The binder covered a largely helical surface on the divalent-cation tolerance protein CutA from Roseobacteraceae. Alanines and a leucine gave this surface a nonpolar patch, while the same helices and nearby loops offered polar groups and charges of both signs. All structures and all shifts in binding described here were computed, and none was checked by experiment.

Target sequence: MTSLPIIDIWVNCPTVESADTISAALIAQRFVACANRYPAIQSSYRWQGTLEHEEEHPLLLKTRAALAQQAEDAIRALHPYDVPPIIRLNIDGANQDYIDWVYSVTREG

Starting minibinder, 92 residues: SYPEIKEIIYRQLAIFEAMVAQAGKMTLEELEDLLIALEILIKAAEARIERYEKKVTPGEVDYIELIEAAKEVVKTLKEFAKIVKKAIKKLQ

A model of the two together, with the target as the first chain:
């Protein structure tokens, strides 16, 4: 009858410390089930007419779909950038026991 | 932008206010998690204030009001943390 949808949230952080701070707070608030901090990447983009190169630390957060906005708000409250790159990625499916675990460790939306 | 982040912070504050209002009914684990989240948010808010203070120029009203609002949020979060710490002490 019911689907238990889960979602990924991808956010690039300027430092390891900012990524770890966001991870700790969102897990403690039960807005996300887990956080995967990836190794540093080199980001390139055009900003105000110039080509910029920055090191960033991607963070992948997994949670129930109903919490997506609340998790984004919590990330924005902690993220050092005024306009942080927070991207939601729909998850088409996963094994049910993993989905059940995600719901067991996150708050209702 | 400034209006958007202020609204986001106030929504976060409302969530914490609701949880802190129920602190007397929480388990030790729940209280410890809440305190961790509060202290992280306080530290982040203080860092944000410091960044805004570096951007203030004479006559730039937008940043002055933002800084003052952010300071009030920090004060409120610290009061929430005191309530949670007191509740933890009662269970120990």
């Amino acid at each position: 009858m019911t689907s238990l949808p889960i979602i990924d949230i991808w956010v690039n952080c300027p430092t390891v410390e900012s990524a770890d701070t966001i991870s700790a707070a969102l897990i403690a608030q039960r807005f996300v089930a887990c956080a995967n901090r990836y190794p540093a990447i080199q980001s390139s983009y055009r900003w105000q007419g110039t080509l910029e190169h920055e090191e960033e630390h991607p963070l992948l957060l997994k949670t129930r779909a109903a919490l997506a906005q609340q998790a984004e708000d919590a990330i924005r409250a902690l993220h050092p950038y005024d306009v942080p790159p927070i991207i939601r990625l729909n998850i088409d499916g996963a094994n049910q026991d993993y989905i059940d675990w995600v719901y067991s460790v996150t708050r209702e939306g | 932008s400034y209006p958007e982040i202020k609204e986001i912070i106030y929504r976060q504050l409302a969530i914490f206010e609701a949880m802190v209002a129920q602190a007397g009914k929480m388990t030790l684990e729940e209280l410890e998690d809440l305190l961790i989240a509060l202290e992280i948010l306080i530290k982040a808010a203080e860092a944000r204030i410091e960044r805004y203070e570096k951007k203030v120029t004479p006559g730039e009203v937008d940043y002055i009001e933002l800084i003052e609002a952010a300071k009030e949020v920090v004060k409120t979060l610290k009061e929430f943390a005191k309530i949670v710490k007191k509740a933890i002490k009662k269970l120990q």

On the binder's first helix, Glu4 and Arg11 formed salt bridges with target Arg76 and Asp73, respectively, and Ile8 lay against that same target pair. Binder Gln12 met target Ala74, and binder Phe16 met target Gln29. On the second helix, Ala37, Ile40, Leu41 and Ala44 covered target Ala24, Ala25, Gln29, Ala77 and Leu78. Farther along, binder Arg48 and Arg51 hydrogen-bonded to the target's backbone, and Lys55 paired with target Asp82.

Each candidate carried one mutation and was compared with the working design, the best sequence up to that point.

## Candidate 1: position 19

Mutating methionine 19 to aspartate made the design far more likely to bind, by the model. On the first helix, the methionine had only grazed target Arg107, whereas the aspartate formed a salt bridge with it. Giving this positive loop residue a negative partner probably explained the gain. Asp19 entered the working design.

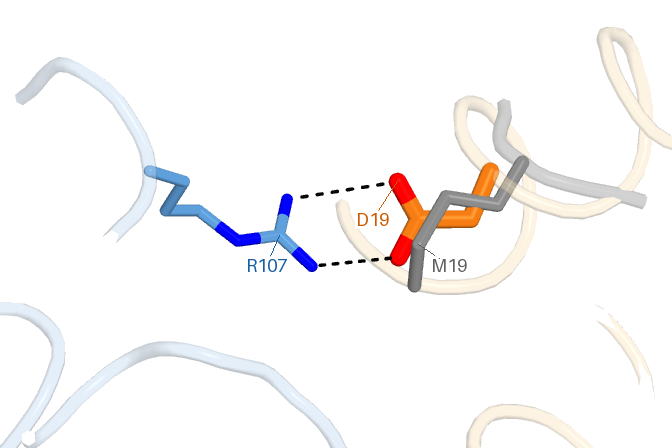
Methionine 19 to aspartate beside target Arg107, with the old side chain in gray, the new one in orange and the target in blue. Each close-up shows one of several predicted models, with close polar atoms joined by dashes; the description keeps to bonds found in a majority of the models.

## Candidate 2: position 5

Changing isoleucine 5 to leucine left the predicted likelihood of binding about the same. Ile5, early in the first helix, had rested against target Arg76, and leucine only brushed target Arg76 and Asp82. That packing apparently mattered little. The working design kept Ile5.

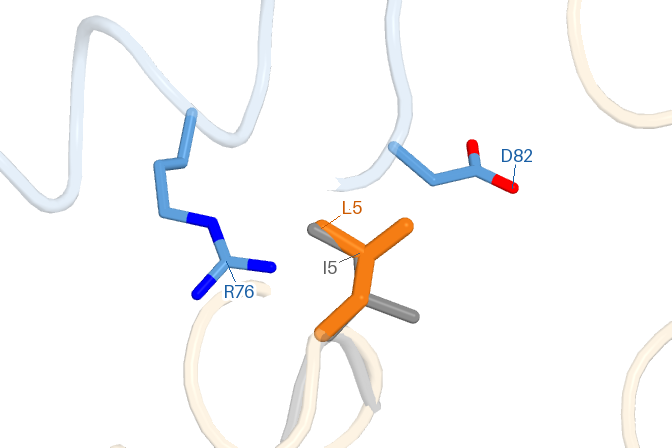
Isoleucine 5 to leucine, with target Arg76 and Asp82.

## Candidate 3: position 16

With phenylalanine 16 mutated to arginine, the model rated binding far less likely. The arginine kept the ring's contact with target Gln29 and added a hydrogen bond to it, but brought a positive charge close to target Arg107. Binder Leu41 also lost target Ala77, and binder Ile40 lost target Leu78. Repulsion and looser packing plausibly outweighed the new bond, and Phe16 stayed.

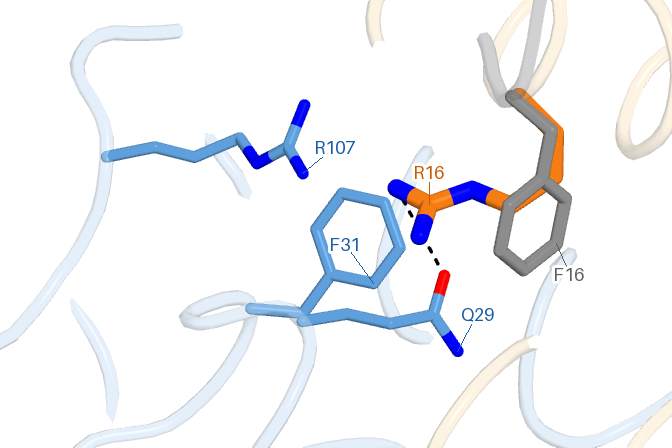
Phenylalanine 16 to arginine, with target Gln29, Phe31 and Arg107.

## Candidate 4: position 16

Mutating phenylalanine 16 to serine gave a candidate predicted to be far less likely to bind. It could not be placed reliably on the target, so its contacts were unknown. Serine is too small to cover target Gln29 as the ring had, and the two polar replacements together suggested that this first-helix site favored a large nonpolar group. Phe16 was retained.

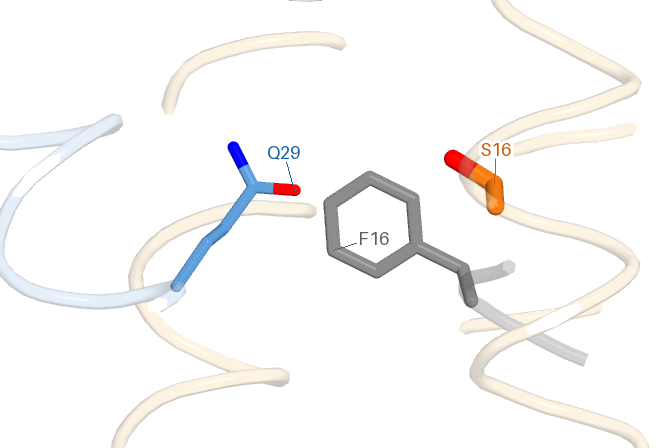
Phenylalanine 16 to serine, with target Gln29.

## Candidate 5: position 48

The mutation of arginine 48 to methionine made binding less likely in the model. From the second helix, Arg48 had hydrogen-bonded to the backbone of target Arg76 and Ala77 and formed a salt bridge with target Asp82. Methionine, long but uncharged and without side-chain hydrogen-bond donors, made no lasting contact. Binder Leu41 and Ala44 also parted from target Ala77 and Leu78, suggesting that the arginine helped seat the helix. Arg48 stayed.

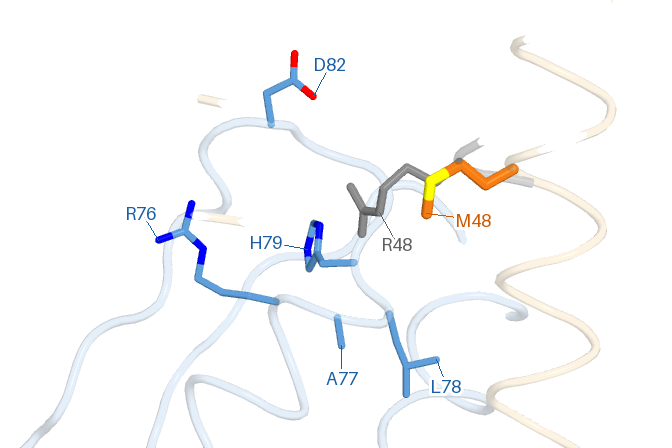
Arginine 48 to methionine, with target Arg76, Ala77, Leu78, His79 and Asp82.

## Candidate 6: position 41

Changing leucine 41 to lysine left the design far less likely to bind, as computed. Leu41, on the second helix, had covered target Ala77 and Leu78. The variant had no dependable bound arrangement, but the cost of burying a charge against those nonpolar side chains was a reasonable explanation. The mutation was dropped.

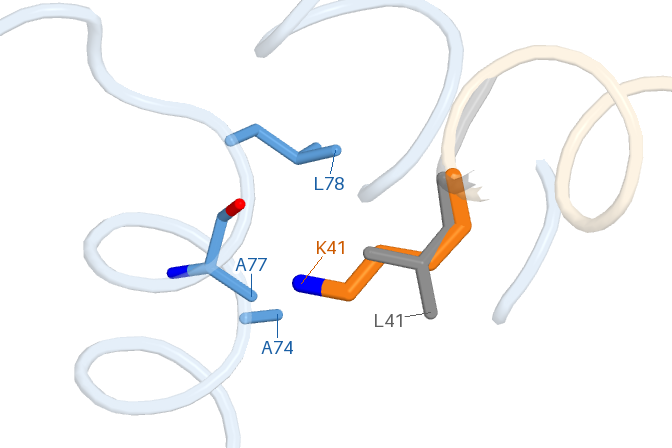
Leucine 41 to lysine, with the variant laid onto the earlier design's pose beside target Ala74, Ala77 and Leu78.

## Candidate 7: position 40

Mutating isoleucine 40 to leucine raised the modelled likelihood of binding. Both side chains lay against target Ala24 and Ala25, but leucine reached target Thr21 in place of Leu78. One turn along the second helix, binder Lys43 gained a salt bridge with target Glu17. Moving the side chain's branch outward may have let the helix fit this part of the surface better. Leu40 was carried forward.

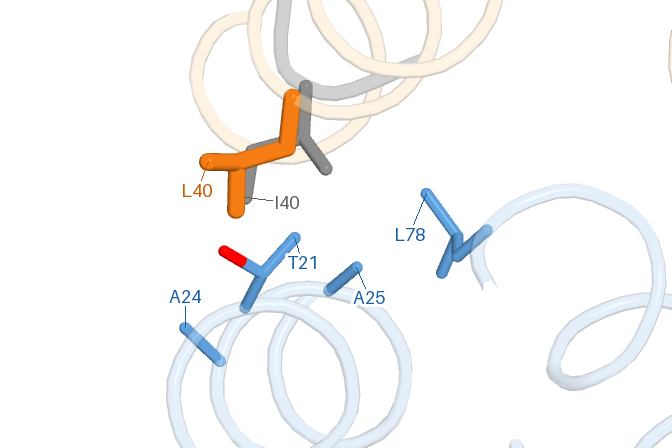
Isoleucine 40 to leucine, with target Thr21, Ala24, Ala25 and Leu78.

## Candidate 8: position 15

With isoleucine 15 changed to arginine, the candidate was less likely to bind, by the model. Ile15, on the first helix, had leaned on target Phe31. Arginine kept that contact and hydrogen-bonded to target Gln29, but its charge sat near target Arg107. As with arginine at binder position 16, repulsion probably cost more than the bond returned. Ile15 remained.

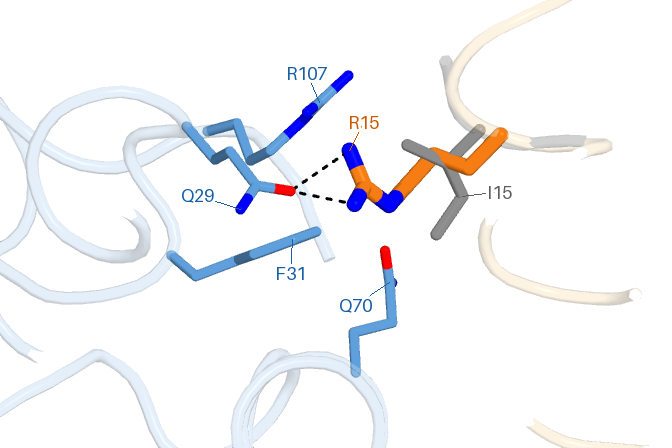
Isoleucine 15 to arginine, with target Gln29, Phe31, Gln70 and Arg107.

## Candidate 9: position 51

Mutating arginine 51 to phenylalanine sharply lowered the predicted chance of binding. Arg51 had lain against target Pro80 and hydrogen-bonded to its backbone, while phenylalanine found no stable contact. Its second-helix neighbors were affected too: Arg48 lost its salt bridge to target Asp82, and Tyr52 lost its packing there. This loop seemed to need a flexible hydrogen-bond donor, which the ring could not supply. Arg51 was kept.

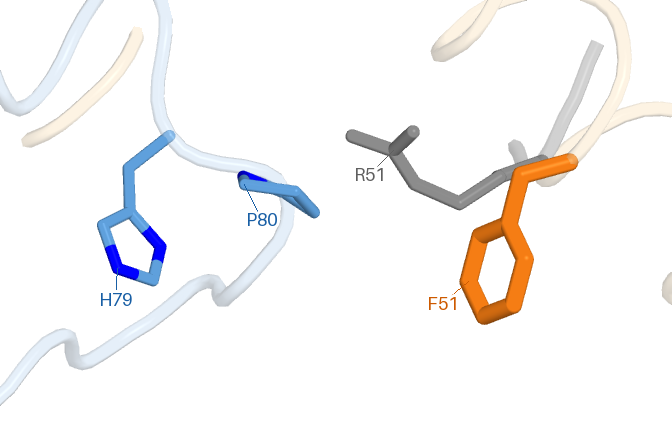
Arginine 51 to phenylalanine, with target His79 and Pro80.

## Candidate 10: position 8

The change of isoleucine 8 to tyrosine left the design about as likely to bind in the model. Tyrosine preserved the first helix's packing against target Asp73 and Arg76 and extended it to Ala77, while binder Ile15 picked up target Gln70. There was evidently room for a ring, but the added contacts brought no clear benefit. Ile8 stayed.

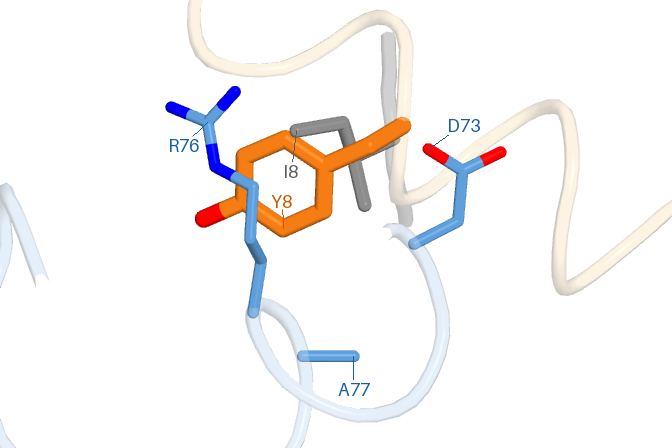
Isoleucine 8 to tyrosine, with target Asp73, Arg76 and Ala77.

## Candidate 11: position 12

Mutating glutamine 12 to leucine made predicted binding less likely. Leucine kept the glutamine's contact with target Ala74 and added Asp73. Binder Ile15 reached target Gln70, and binder Asp33 gained a backbone hydrogen bond with target Gln29, but binder Leu41 lost target Ala77. That loss, or a nonpolar group beside an aspartate, may have been costly, though the contacts gave no clear answer. Gln12 was retained.

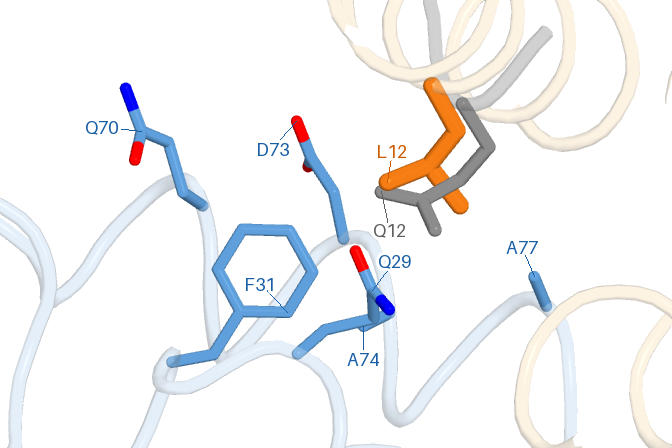
Glutamine 12 to leucine, with target residues including Gln70, Asp73, Ala74 and Ala77.

## Candidate 12: position 47

Changing alanine 47 to proline made little difference to the computed likelihood of binding. Neither residue held a contact with the target, although binder Arg51 stopped packing against target Pro80. Proline usually strains a helix, and the contacts did not explain why the second helix tolerated it here. The working design kept Ala47.

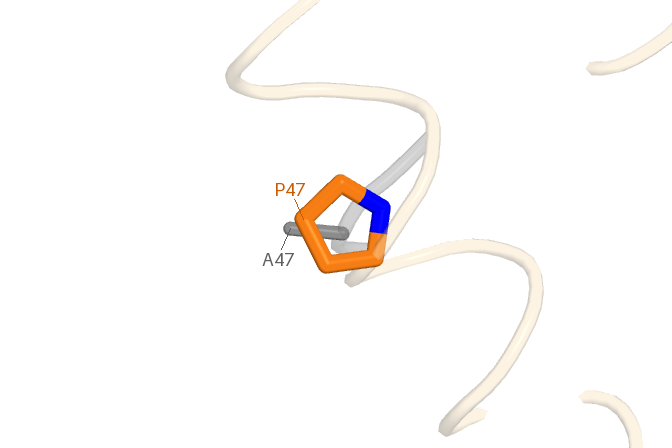
Alanine 47 to proline, with no target residue near enough to be drawn.

## Candidate 13: position 12

With glutamine 12 mutated to arginine, binding became far less likely, by the model. The side chain's contact moved from target Ala74 to Ala77, and binder Glu4 lost its salt bridge with target Arg76. Both replacements at this position had disturbed a contact elsewhere, hinting that the neutral, polar glutamine helped the binder sit evenly. Gln12 stayed.

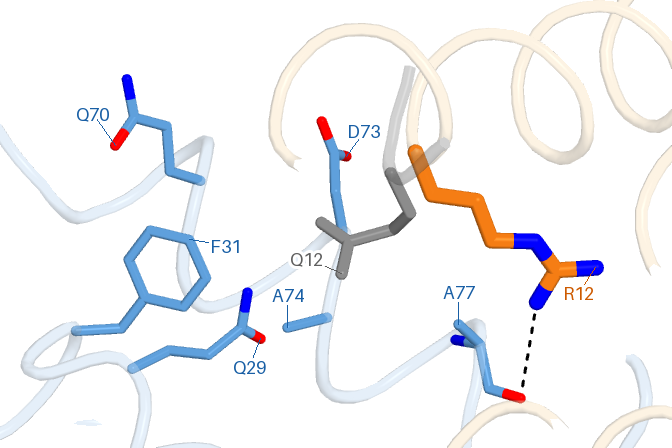
Glutamine 12 to arginine, with target residues including Asp73, Ala74 and Ala77.

## Candidate 14: position 63

Mutating tyrosine 63 to leucine produced a candidate the model rated more likely to bind. Neither side chain engaged the target steadily from this site on the third helix. Elsewhere, target Asp82 gained packing from binder Ile5 and a salt bridge from binder Lys55, while binder Arg48 lost its hydrogen bond to the backbone of target Ala77. An indirect effect through the binder's own helical packing was possible, but the cause remained uncertain. Leu63 joined the working design.

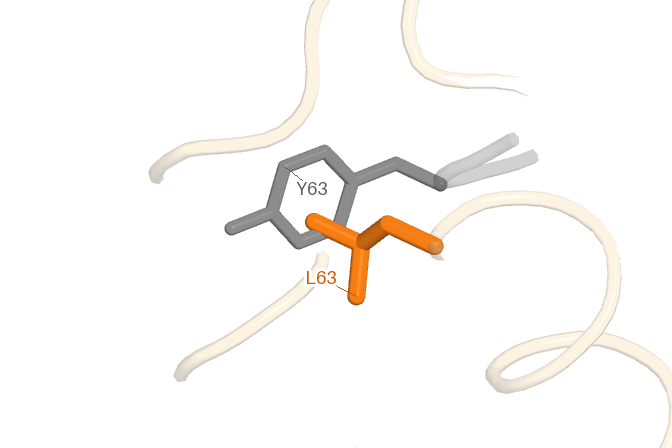
Tyrosine 63 to leucine, with no target residue close enough to appear.

## Candidate 15: position 5

The mutation of isoleucine 5 to phenylalanine left modelled binding about equally likely. Ile5 by then rested on target Asp82. The ring lay against target Arg76 and Ala77 instead, and binder Arg51 lost its packing with target Pro80. Together with the leucine result, this suggested a site tolerant of different nonpolar shapes. Ile5 remained.

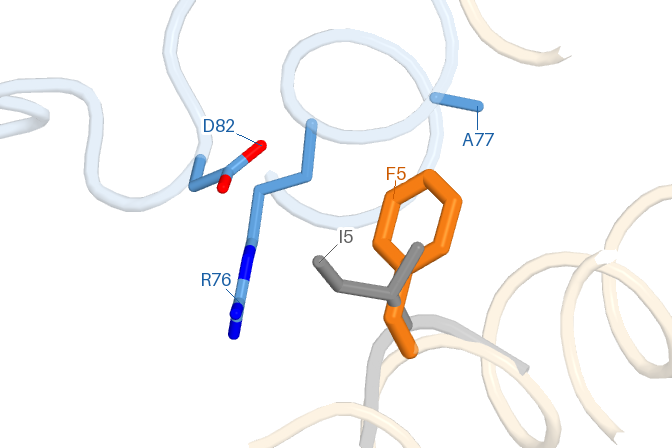
Isoleucine 5 to phenylalanine, with target Arg76, Ala77 and Asp82.

## Candidate 16: position 48

Changing arginine 48 to phenylalanine made the design far less likely to bind in the prediction. The ring held no steady contact, giving up the arginine's hydrogen bonds to the backbone of target Arg76 and His79 and its salt bridge with Asp82. Binder Glu4 gained packing against target Arg76, but binder Arg51 let go of target Pro80, and binder Tyr52 lost its hydrogen bond to target Asp82. As with methionine, removing the arginine's charged head appeared to loosen its neighbors. Arg48 was kept.

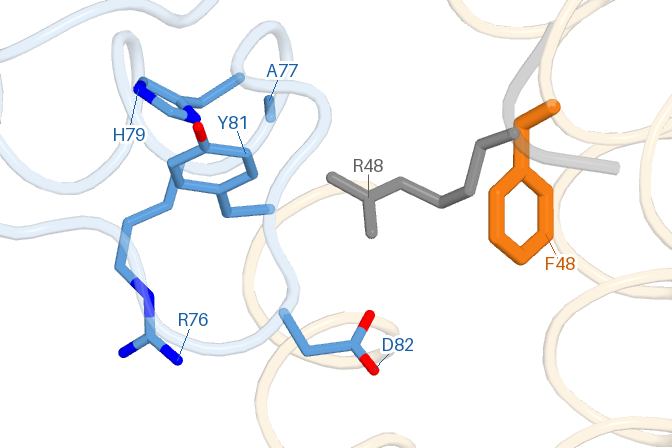
Arginine 48 to phenylalanine, with target Arg76, Ala77, His79, Tyr81 and Asp82.

## Candidate 17: position 8

Mutating isoleucine 8 to histidine reduced the computed likelihood of binding. Histidine still touched target Arg76 but no longer Asp73. Isoleucine and the tolerated tyrosine had each spanned both, so the more polar histidine probably covered this stretch of helix too poorly. The mutation was not adopted.

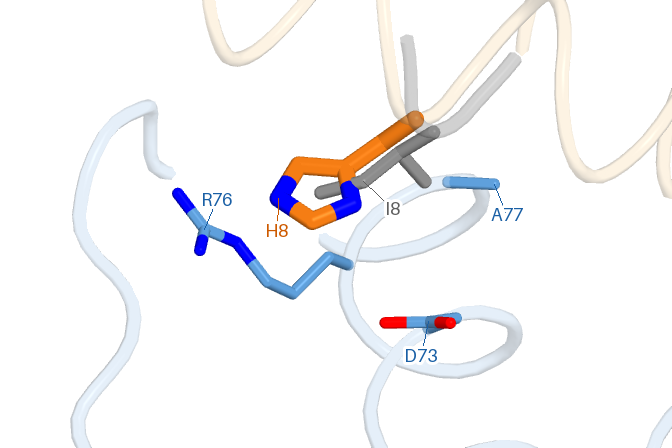
Isoleucine 8 to histidine, with target Asp73, Arg76 and Ala77.

## Candidate 18: position 52

With tyrosine 52 changed to asparagine, the predicted chance of binding was essentially unchanged. Tyr52 had reached from the second helix to pack against target Asp82 and hydrogen-bond to it, and the shorter asparagine did neither. Those contacts may have been dispensable because binder Arg48 and Lys55 already paired with that aspartate. Tyr52 stayed.

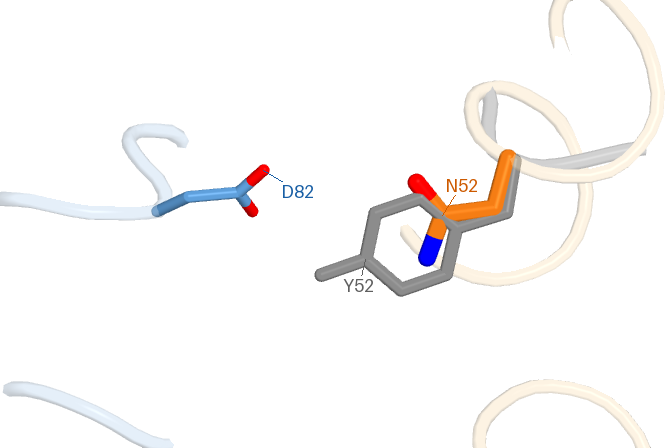
Tyrosine 52 to asparagine, with target Asp82.

## Candidate 19: position 37

Mutating alanine 37 to phenylalanine made binding far less likely, by the model. On the second helix, alanine had touched only target Gln29, while the ring also reached Ala25, Phe31 and Leu78. Binder Ile15, Phe16 and Arg51 gained contacts with target Gln70, Phe31 and Asp82, respectively. However, binder Gln12, Phe16 and Leu40 lost their respective packing against target Ala74, Gln29 and Ala24. The bulky ring seemed to act as a wedge that displaced established contacts, and Ala37 was retained.

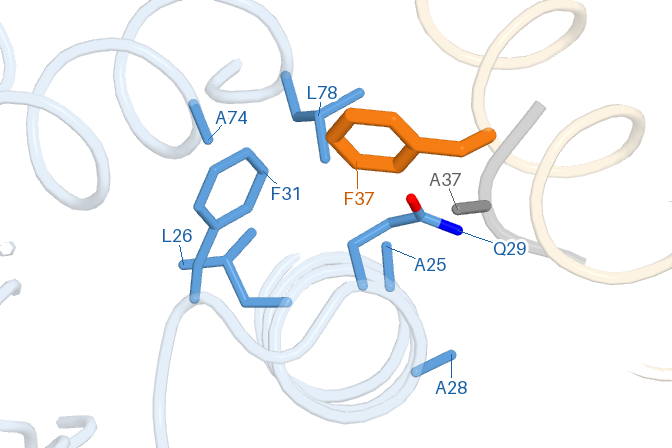
Alanine 37 to phenylalanine, with target residues including Ala25, Gln29, Phe31 and Leu78.

## The resulting design

The best design overall combined methionine 19 to aspartate, isoleucine 40 to leucine and tyrosine 63 to leucine. By the model it was far more likely to bind than the start, and its interface was predicted with confidence.

Final sequence: SYPEIKEIIYRQLAIFEADVAQAGKMTLEELEDLLIALELLIKAAEARIERYEKKVTPGEVDLIELIEAAKEVVKTLKEFAKIVKKAIKKLQ

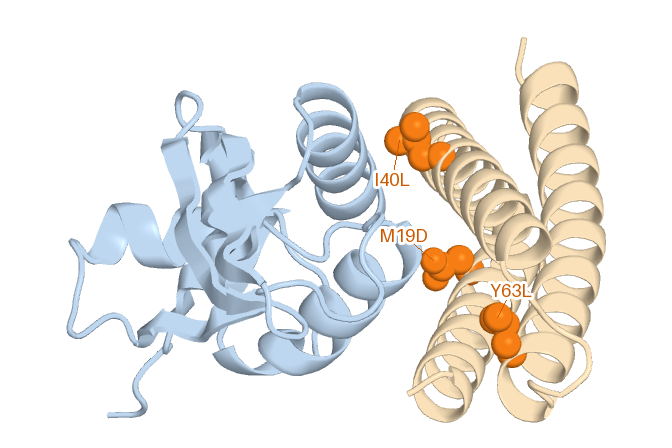
The whole final complex, with the target in pale blue, the binder in pale orange and the side chains that differ from the start as orange spheres.

## What the target favored

The predictions favored a closely fitted nonpolar center, with binder Leu40 over target Thr21, Ala24 and Ala25, binder Leu41 over target Ala77 and Leu78, and both a small Ala37 and a large Phe16 against target Gln29. On the binder's first helix, they preferred glutamine at position 12 and a side chain at position 8 that spanned target Asp73 and Arg76.

At the target's loops, they favored polar partners: binder Asp19 opposite target Arg107, and arginines at binder positions 48 and 51 to hydrogen-bond to the backbone, with Arg48 also pairing with target Asp82. Binder positions 5, 47 and 52 tolerated the replacements tried, and leucine was preferred at position 63 without direct contact.

The changes to avoid, by the model, were positive charge near target Arg107, charge against the nonpolar patch, polar residues at binder position 16, bulk at position 37, and nonpolar replacements for binder Arg48 or Arg51.